# Mutating a helical minibinder against FlgF

The starting design was a 73-residue minibinder with three helices. Its target was the flagellar basal-body rod protein FlgF from Alphaproteobacteria, in a sequence that may represent just one domain.

Target sequence: MENTSYIAMSRQAALRRSMDIVANNIANANTPAFKAERMVFQEYLAKPTKDEKLSFVEDVGTARDLSSGPLTTTGNDFDIALSDEGYFVVDSPLGERYTRHGRFQLDANGQLVTGSGYPVQGQAGPINIPEDGGRISIAGDGTVSNDDGILGKLQVVTFEDEQKLRKAANGLFIADPDMNPQQVAQPSMMQGMIEESNVQAVLELTRMMDINRAHESVAKLIQREDDRIKDMIDKLGRAPQG

Starting binder sequence: SKLKLSKSELKFMQLFFVKTVTKRFENYGDDLDDDFPRNLVKQFSEAGFDLDVDEDLAFAKKVLKELKERYKR

Folding the sequences together gives this model.
């Protein structure tokens, strides 16, 4: 087996992974608070002989660009953007989840929920907003109030290593049991705003085209190898098949 | 100016639409905004791709509809 064929298959696998990452970024370019993803590589060298080196790429995972996306005014009282690091805490049927996606709404019981209907957690539990209390105000520290007084305070947590958070459905994250969410004593947030994705759509689409061109180049190499194999099979004296 | 796409690049763009819509559906399922296909086509157009907006939008909507039917929730 030629080293060229093995290197080509390794590159094709890496290009497929890169394409999946770019597709995911583009799929979420308009998802509030989405963090662009990048493939993490580790190059290693193999020395099959004293004078020969082969360079291989090891895919060691995916990292998120944790930089903040732009904040945009929406004018919706239930849209909340975190100005600093941290995550809102959400109570899902499968356990506690975390999100920076601050597009919230009220359910039929007046409870503050995500778009999926999961209760958003205050420091003392879910936040209920009475219908007769007037418009709500959310202070920069997360204090939720109406005309009658304080209704609760939004819980915000951080993690020592945010890259270890696992993705869940609906823009939520899961912390493994050994991760300890750390309460943010003085959170910073802005009512009537949403954090946009930090995906740069033009850059991602440019990468998509670059990946496609690289993939076509690798596919042509593999096709030439397949054609060589077909030619060798035909030359082995087998009767033609129609 | 718009990017002019070859026939092979147009075919790749359709495959990329399928991949992108599939990724979005896997992450959001029935919570997916029905405007996602239009937003996707808009992103390509804003990046300078020379699209047939009506045809490409119809294709993206068809992919989303088939995914929803396959994975009813």
């Amino acid at each position: 087996m030629e080293n060229t064929s093995y290197i080509a298959m390794s590159r094709q696998a890496a290009l497929r992974r890169s394409m999946d990452i770019v597709a995911n970024n583009i799929a979420n370019a308009n998802t509030p608070a989405f963090k662009a993803e990048r493939m993490v590589f580790q190059e290693y060298l193999a020395k099959p002989t004293k004078d020969e080196k082969l360079s291989f790429v090891e895919d060691v995972g995916t990292a998120r660009d944790l930089s903040s996306g732009p904040l945009t005014t929406t004018g919706n009282d239930f849209d909340i953007a975190l100005s600093d690091e941290g995550y809102f805490v959400v109570d899902s049927p499968l356990g506690e989840r975390y999100t920076r996606h601050g597009r919230f709404q009220l359910d039929a019981n007046g409870q503050l929920v995500t778009g999926s209907g999961y209760p958003v957690q205050g420091q003392a539990g879910p936040i209920n907003i009475p219908e007769d209390g007037g418009r709500i105000s959310i202070a920069g520290d997360g204090t939720v109030s109406n005309d009658d007084g304080i209704l609760g305070k939004l819980q915000v947590v951080t993690f020592e290593d945010e890259q270890k958070l696992r993705k869940a459905a609906n823009g939520l994250f899961i912390a493994d049991p050994d991760m300890n969410p750390q309460q943010v004593a003085q959170p910073s947030m802005m009512q009537g705003m949403i954090e946009e994705s930090n995906v740069q759509a033009v850059l991602e689409l440019t990468r998509m085209m670059d990946i496609n061109r690289a993939h076509e180049s690798v596919a042509k190499l593999i096709q030439r190898e397949d054609d060589r194999i077909k030619d060798m099979i035909d030359k082995l004296g087998r009767a033609p098949q129609g | 100016s718009k990017l002019k796409l070859s026939k092979s690049e147009l075919k790749f763009m359709q495959l990329f639409f399928v991949k992108t819509v599939t990724k979005r559906f896997e992450n959001y399922g029935d919570d997916l905004d029905d405007d996602f296909p239009r937003n996707l086509v808009k992103q390509f157009s804003e990046a300078g791709f020379d699209l047939d907006v009506d045809e490409d939008l119809a294709f993206a909507k068809k992919v989303l509809k088939e995914l929803k039917e396959r994975y009813k929730r």

All structures and outcomes here were computed, and none was measured in a laboratory.

The binder's first helix lay along the target's stretch from Met19 to Ala27, touching it through Phe12, Phe16, Lys19, Thr20, Lys23 and Arg24. From the second helix and the following loop, Phe44, Ala47 and Phe49 covered the target's Val202, Leu205, Met208 and Met209. Salt bridges joined binder Glu9 to target Arg213 and binder Lys19 to target Asp20.

## 1. Position 23

The variant with arginine in place of Lys23 had lower predicted affinity than the starting design. In the first helix, the lysine had rested against the target's Asp20 and Asn24. Arginine preserved the charge, but the variant could not be placed reliably on the target. Its broader tip may have fitted less well, though no contacts were available to show this.

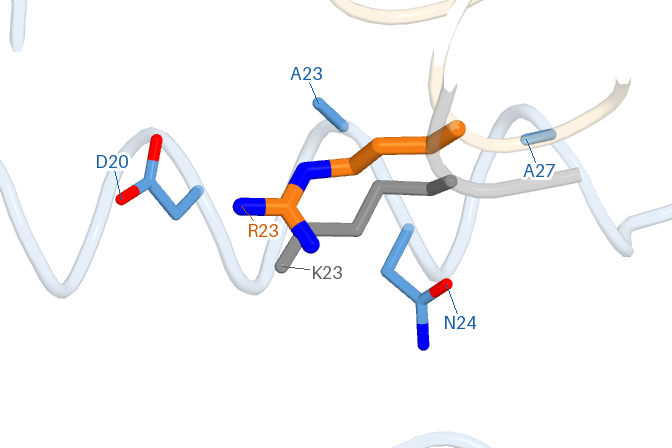
Arginine (orange) in place of binder Lys23 (gray), with target Asp20, Ala23, Asn24 and Ala27 in blue. Dashes in these pictures mark polar contacts in a single prediction; some don't hold up in repeat predictions, and the text doesn't count them.

## 2. Positions 19 and 40

The binder received leucine in place of Lys19 and phenylalanine in place of Leu40, and its predicted grip loosened. Lys19 had touched the target's Met19 and Ala23 besides pairing with Asp20, while Leu40, in the second helix, had only grazed Ile26. The mutations removed a charge and added bulk, but with no dependable pose, neither could be singled out.

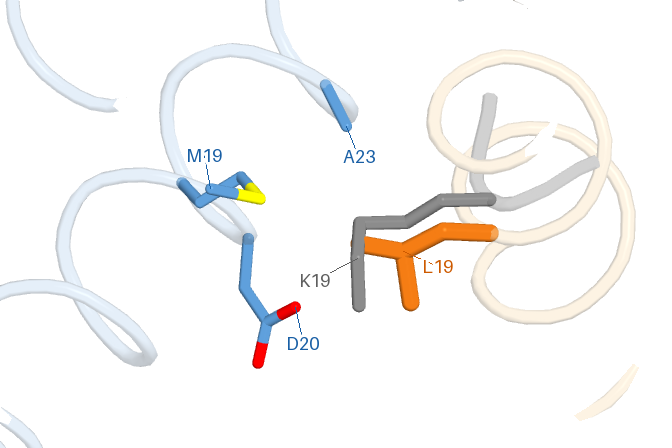
Leucine in place of Lys19 near target Met19, Asp20 and Ala23, with the variant laid onto the earlier pose.

## 3. Position 16

The mutant with tyrosine in place of Phe16 was classed as reducing predicted affinity. The phenylalanine had sat in a hydrophobic patch formed by the target's Met19, Val22, Ala23, Ile26 and Met208. The variant's placement was uncertain, plausibly because a hydroxyl is costly to bury without a hydrogen-bond partner.

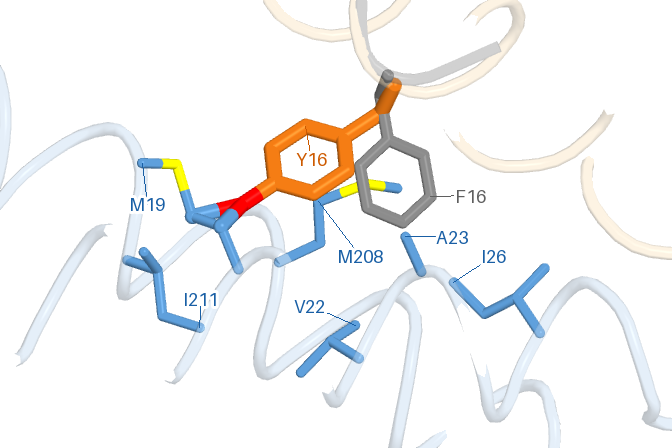
Tyrosine in place of Phe16, with target Met19, Val22, Ala23, Ile26, Met208 and Ile211.

## 4. Positions 8 and 19

Lysine in place of Ser8, together with leucine in place of Lys19, increased the binder's predicted affinity. Ser8 had brushed the target's Glu216, and the lysine found no lasting partner. Leu19 gave up the salt bridge to Asp20, kept Met19 and Ala23, and reached Ile229, a setting suited to a nonpolar side chain. Binder Lys7 and Leu10 also gained contact with target Pro240, and binder Gln14 with Gly237.

Neither mutation was tested alone, but Leu19 was evidently tolerable, which cast suspicion on Phe40 in variant 2. Both mutations were carried forward in the best design so far.

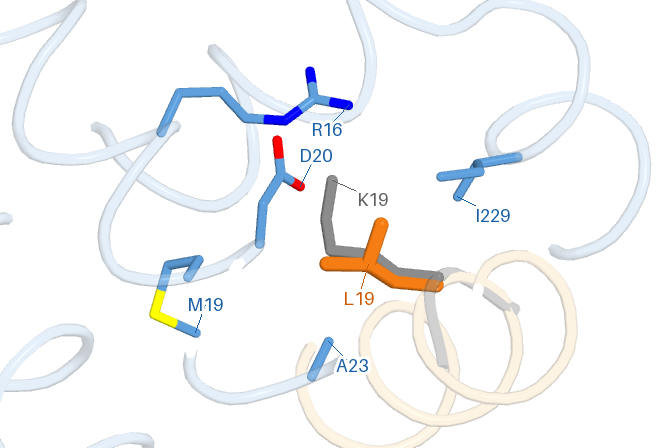
Leucine in place of Lys19 near target Met19, Asp20, Ala23 and Ile229, with the old binder laid onto the new pose.

## 5. Position 36

Tyrosine in place of Phe36 severely compromised predicted affinity. This second-helix ring had lain against the target's Ala27, and the variant had no trustworthy pose. The added hydroxyl presumably suited this nonpolar contact poorly.

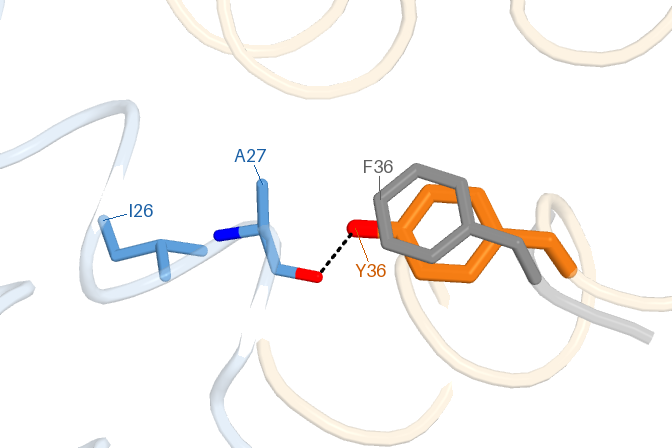
Tyrosine in place of Phe36, beside target Ile26 and Ala27.

## 6. Positions 9 and 16

With glutamine in place of Glu9 and alanine in place of Phe16, predicted affinity was lower than for the best design so far. Glu9 had touched the target's Met209 and paired with Arg213, whereas the neutral glutamine held on to neither. Ala16 left the hydrophobic patch largely vacant, just skimming Met208. Binder Lys8 gained a salt bridge to target Glu216, but Phe12, Val18 and Leu19 each lost some packing. Either mutation could have contributed to the decline.

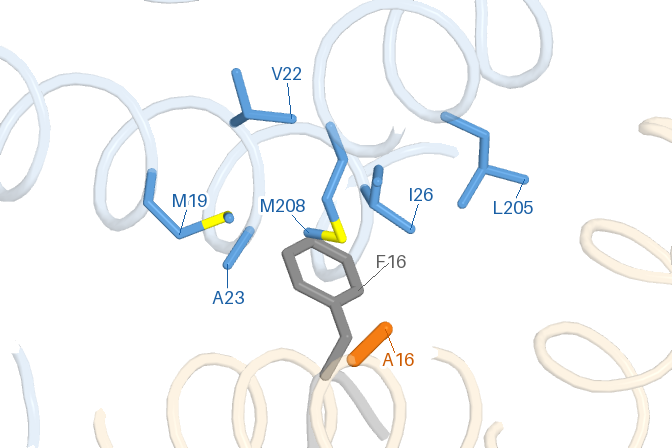
Alanine in place of Phe16, with target Met19, Val22, Ala23, Ile26, Leu205 and Met208.

## 7. Positions 14 and 26

The first helix was altered with leucine in place of Gln14 and glutamine in place of Glu26, and the modelled grip loosened greatly. Gln14 had touched the target's Gly237 and hydrogen-bonded to the backbone of Arg238, while Glu26 had formed a salt bridge with Arg228. The new side chains could reproduce neither that hydrogen bond nor the charge pair. No reliable pose emerged, and the two effects could not be separated.

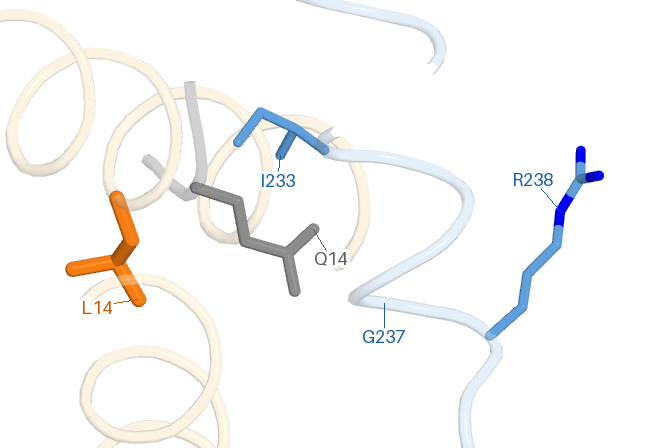
Leucine in place of Gln14, near target Ile233, Gly237 and Arg238.

## 8. Positions 12 and 43

The mutant with tyrosine in place of Phe12 and methionine in place of Gln43 was predicted to be affinity-enhancing. Tyr12 kept the old ring's packing against the target's Met19, Met208 and Asn212, and exchanged Val218 and Ala219 for Met209. It also hydrogen-bonded to the backbone of Met208 and Asn212, so this hydroxyl had partners.

In the second helix, Gln43 had made only glancing contacts, whereas the flexible, nonpolar methionine settled against the target's Ile26, Ala29 and Ala201. Binder Lys8 also paired with target Glu216. Either mutation may have helped, and both were kept.

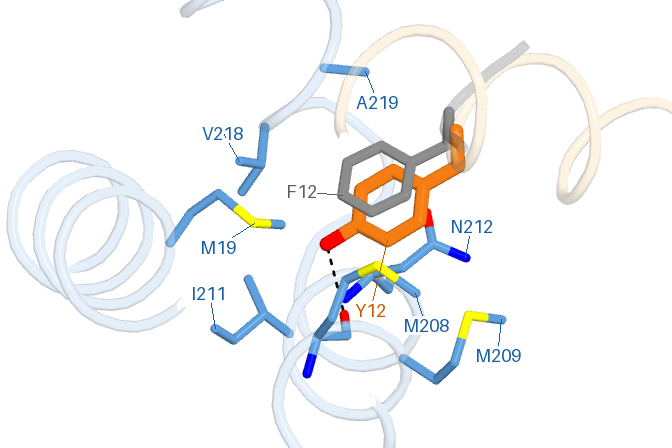
Tyrosine in place of Phe12, with target Met19, Met208, Met209, Asn212 and Ala219.

## 9. Positions 16 and 55

Aspartate in place of Phe16, combined with tyrosine in place of Glu55, sharply decreased predicted affinity. No convincing complex was obtained. The first mutation swapped the ring in the hydrophobic patch for a small charged group, and the second removed the third helix's salt bridge from Glu55 to target Arg238. Both were plausible causes.

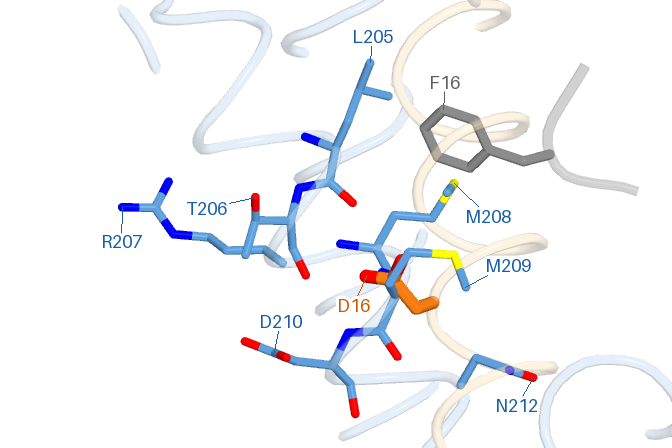
Aspartate in place of Phe16 near target Leu205, Met208, Met209 and Asn212, with the variant laid onto the earlier pose.

## 10. Position 27

Glutamine in place of Asn27 boosted predicted affinity. Near the end of the first helix, the asparagine had hydrogen-bonded to the target's Asn24. Glutamine kept that bond and added one to Asn28, probably because its extra methylene extended the amide's reach. Binder Tyr12 gained packing with target Ala219, and binder Tyr28 traded a hydrogen bond to Thr31 for contact with Asn170. This became the best design so far.

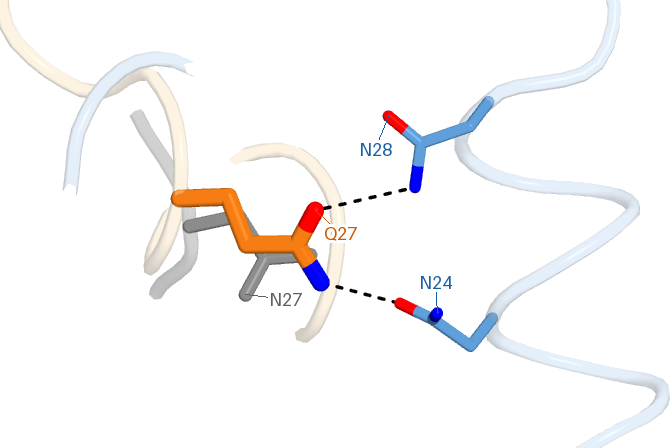
Glutamine in place of Asn27, with target Asn24 and Asn28.

## 11. Position 36

On this updated binder, tyrosine in place of Phe36 gave far lower predicted affinity. The ring still lay on the target's Ala27 and now hydrogen-bonded to its backbone. However, binder Tyr12 lost contact with target Met19 and Ala219, and binder Gln14 with Gly237. Accommodating the hydroxyl may have disturbed the wider fit.

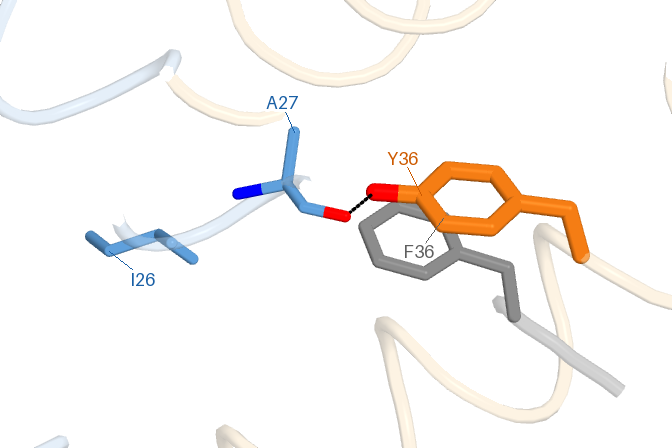
Tyrosine in place of Phe36, with target Ile26 and Ala27.

## 12. Positions 47 and 63

The binder took phenylalanine in place of Ala47 and phenylalanine in place of Val63, and its computed grip weakened greatly. Phe47 kept the alanine's contacts with target Val202 and Leu205 and added Thr206. In the third helix, Phe63 met target Ile229, whereas the valine had touched Met232. Despite gains elsewhere, binder Lys7, Glu9 and Leu10 lost packing against Pro240, Met209 and Arg238, respectively. One or both rings may have shifted the binder.

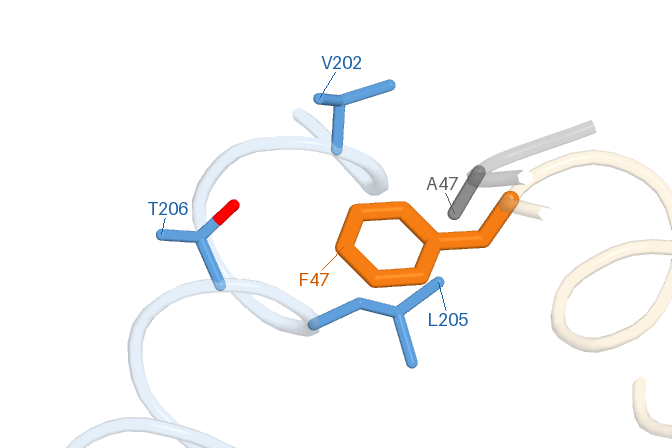
Phenylalanine in place of Ala47, with target Val202, Leu205 and Thr206.

## 13. Position 20

The mutant with valine in place of Thr20 was predicted to be roughly affinity-neutral. Valine retained the threonine's contacts with target Ala23 and Ile26 and added Ala27. Binder Glu9 regained its salt bridge to target Arg213, while binder Ala47 lost Leu205. The similar shapes of the two side chains probably explained the tolerance. Thr20 stayed.

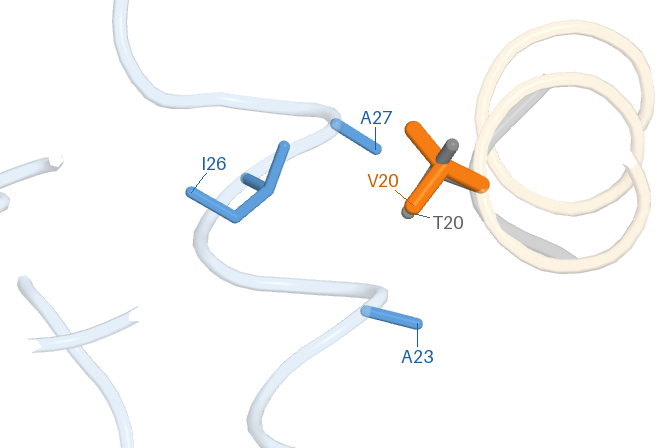
Valine in place of Thr20, with target Ala23, Ile26 and Ala27.

## 14. Positions 20 and 36

Combining valine in place of Thr20 with tyrosine in place of Phe36 decreased predicted affinity. Both residues made the same contacts as in variants 13 and 11, including the tyrosine's bond to the backbone of target Ala27. Binder Phe16 lost target Leu205, and binder Tyr28 lost a hydrogen bond to Asn28. Since valine alone had been neutral, tyrosine was the likelier cause, although the contacts did not explain why this drop was milder than with tyrosine alone.

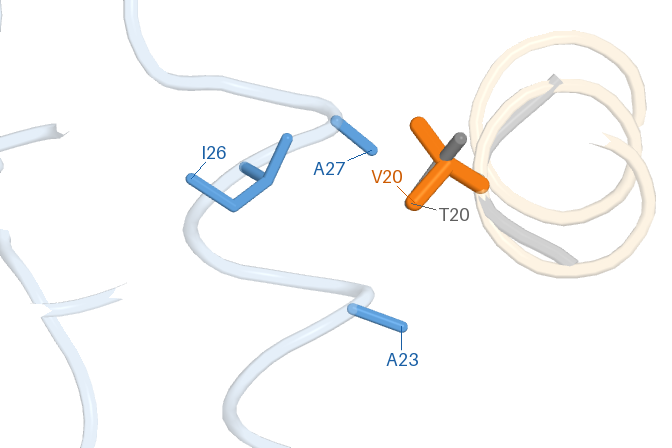
Valine in place of Thr20, beside target Ala23, Ile26 and Ala27.

## 15. Position 28

Histidine in place of Tyr28 left predicted affinity about the same. The smaller ring kept the hydrogen bond to target Asn28 but no longer touched Asn170, and binder Tyr12 lost Ala219. Those contacts appeared to matter little. Tyr28 was retained.

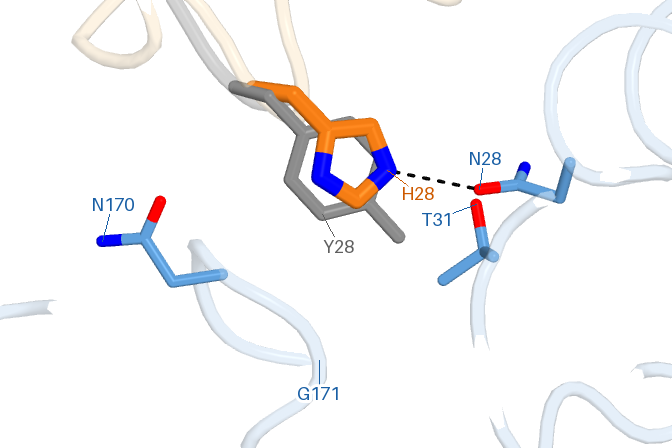
Histidine in place of Tyr28, with target Asn28, Thr31, Asn170 and Gly171.

## What the predictions favored

Variant 10 was the best design overall, carrying Lys8, Tyr12, Leu19, Gln27 and Met43. Its interface was confidently modelled, and its predicted affinity was far above that of the start.

Final binder sequence: SKLKLSKKELKYMQLFFVLTVTKRFEQYGDDLDDDFPRNLVKMFSEAGFDLDVDEDLAFAKKVLKELKERYKR

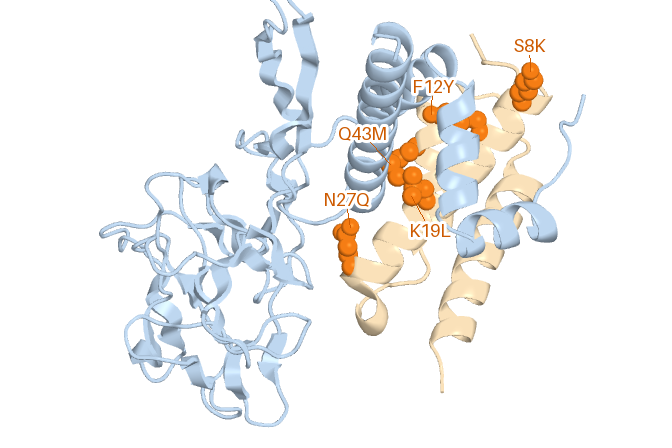
The final complex, with the target pale blue, the binder pale orange and the side chains that differ from the start as orange spheres.

The predictions favored a nonpolar core, with binder Phe16 in the target's patch around Met19, Ile26 and Met208, and binder Phe36 on Ala27. The binder's Leu19, Met43, Phe44, Ala47 and Phe49 extended this surface, and position 20 accepted either threonine or valine.

Polar groups were favored where they had partners: binder Tyr12 at the target backbone of Met208 and Asn212, Lys23 by Asp20, and Gln27 reaching Asn24 and Asn28. Gln14, Glu26 and Glu55 faced the target's Arg228 or Arg238 and seemed worth keeping, as did Lys8 opposite Glu216. Of the adopted mutations, only Gln27 was tested alone.

The predictions disfavored tyrosine at binder positions 16 and 36, even when the latter gained a hydrogen bond, and arginine at 23. On the weaker evidence of paired mutations, they also argued against small or charged residues at 16 and against bulky rings at 40, 47 and 63.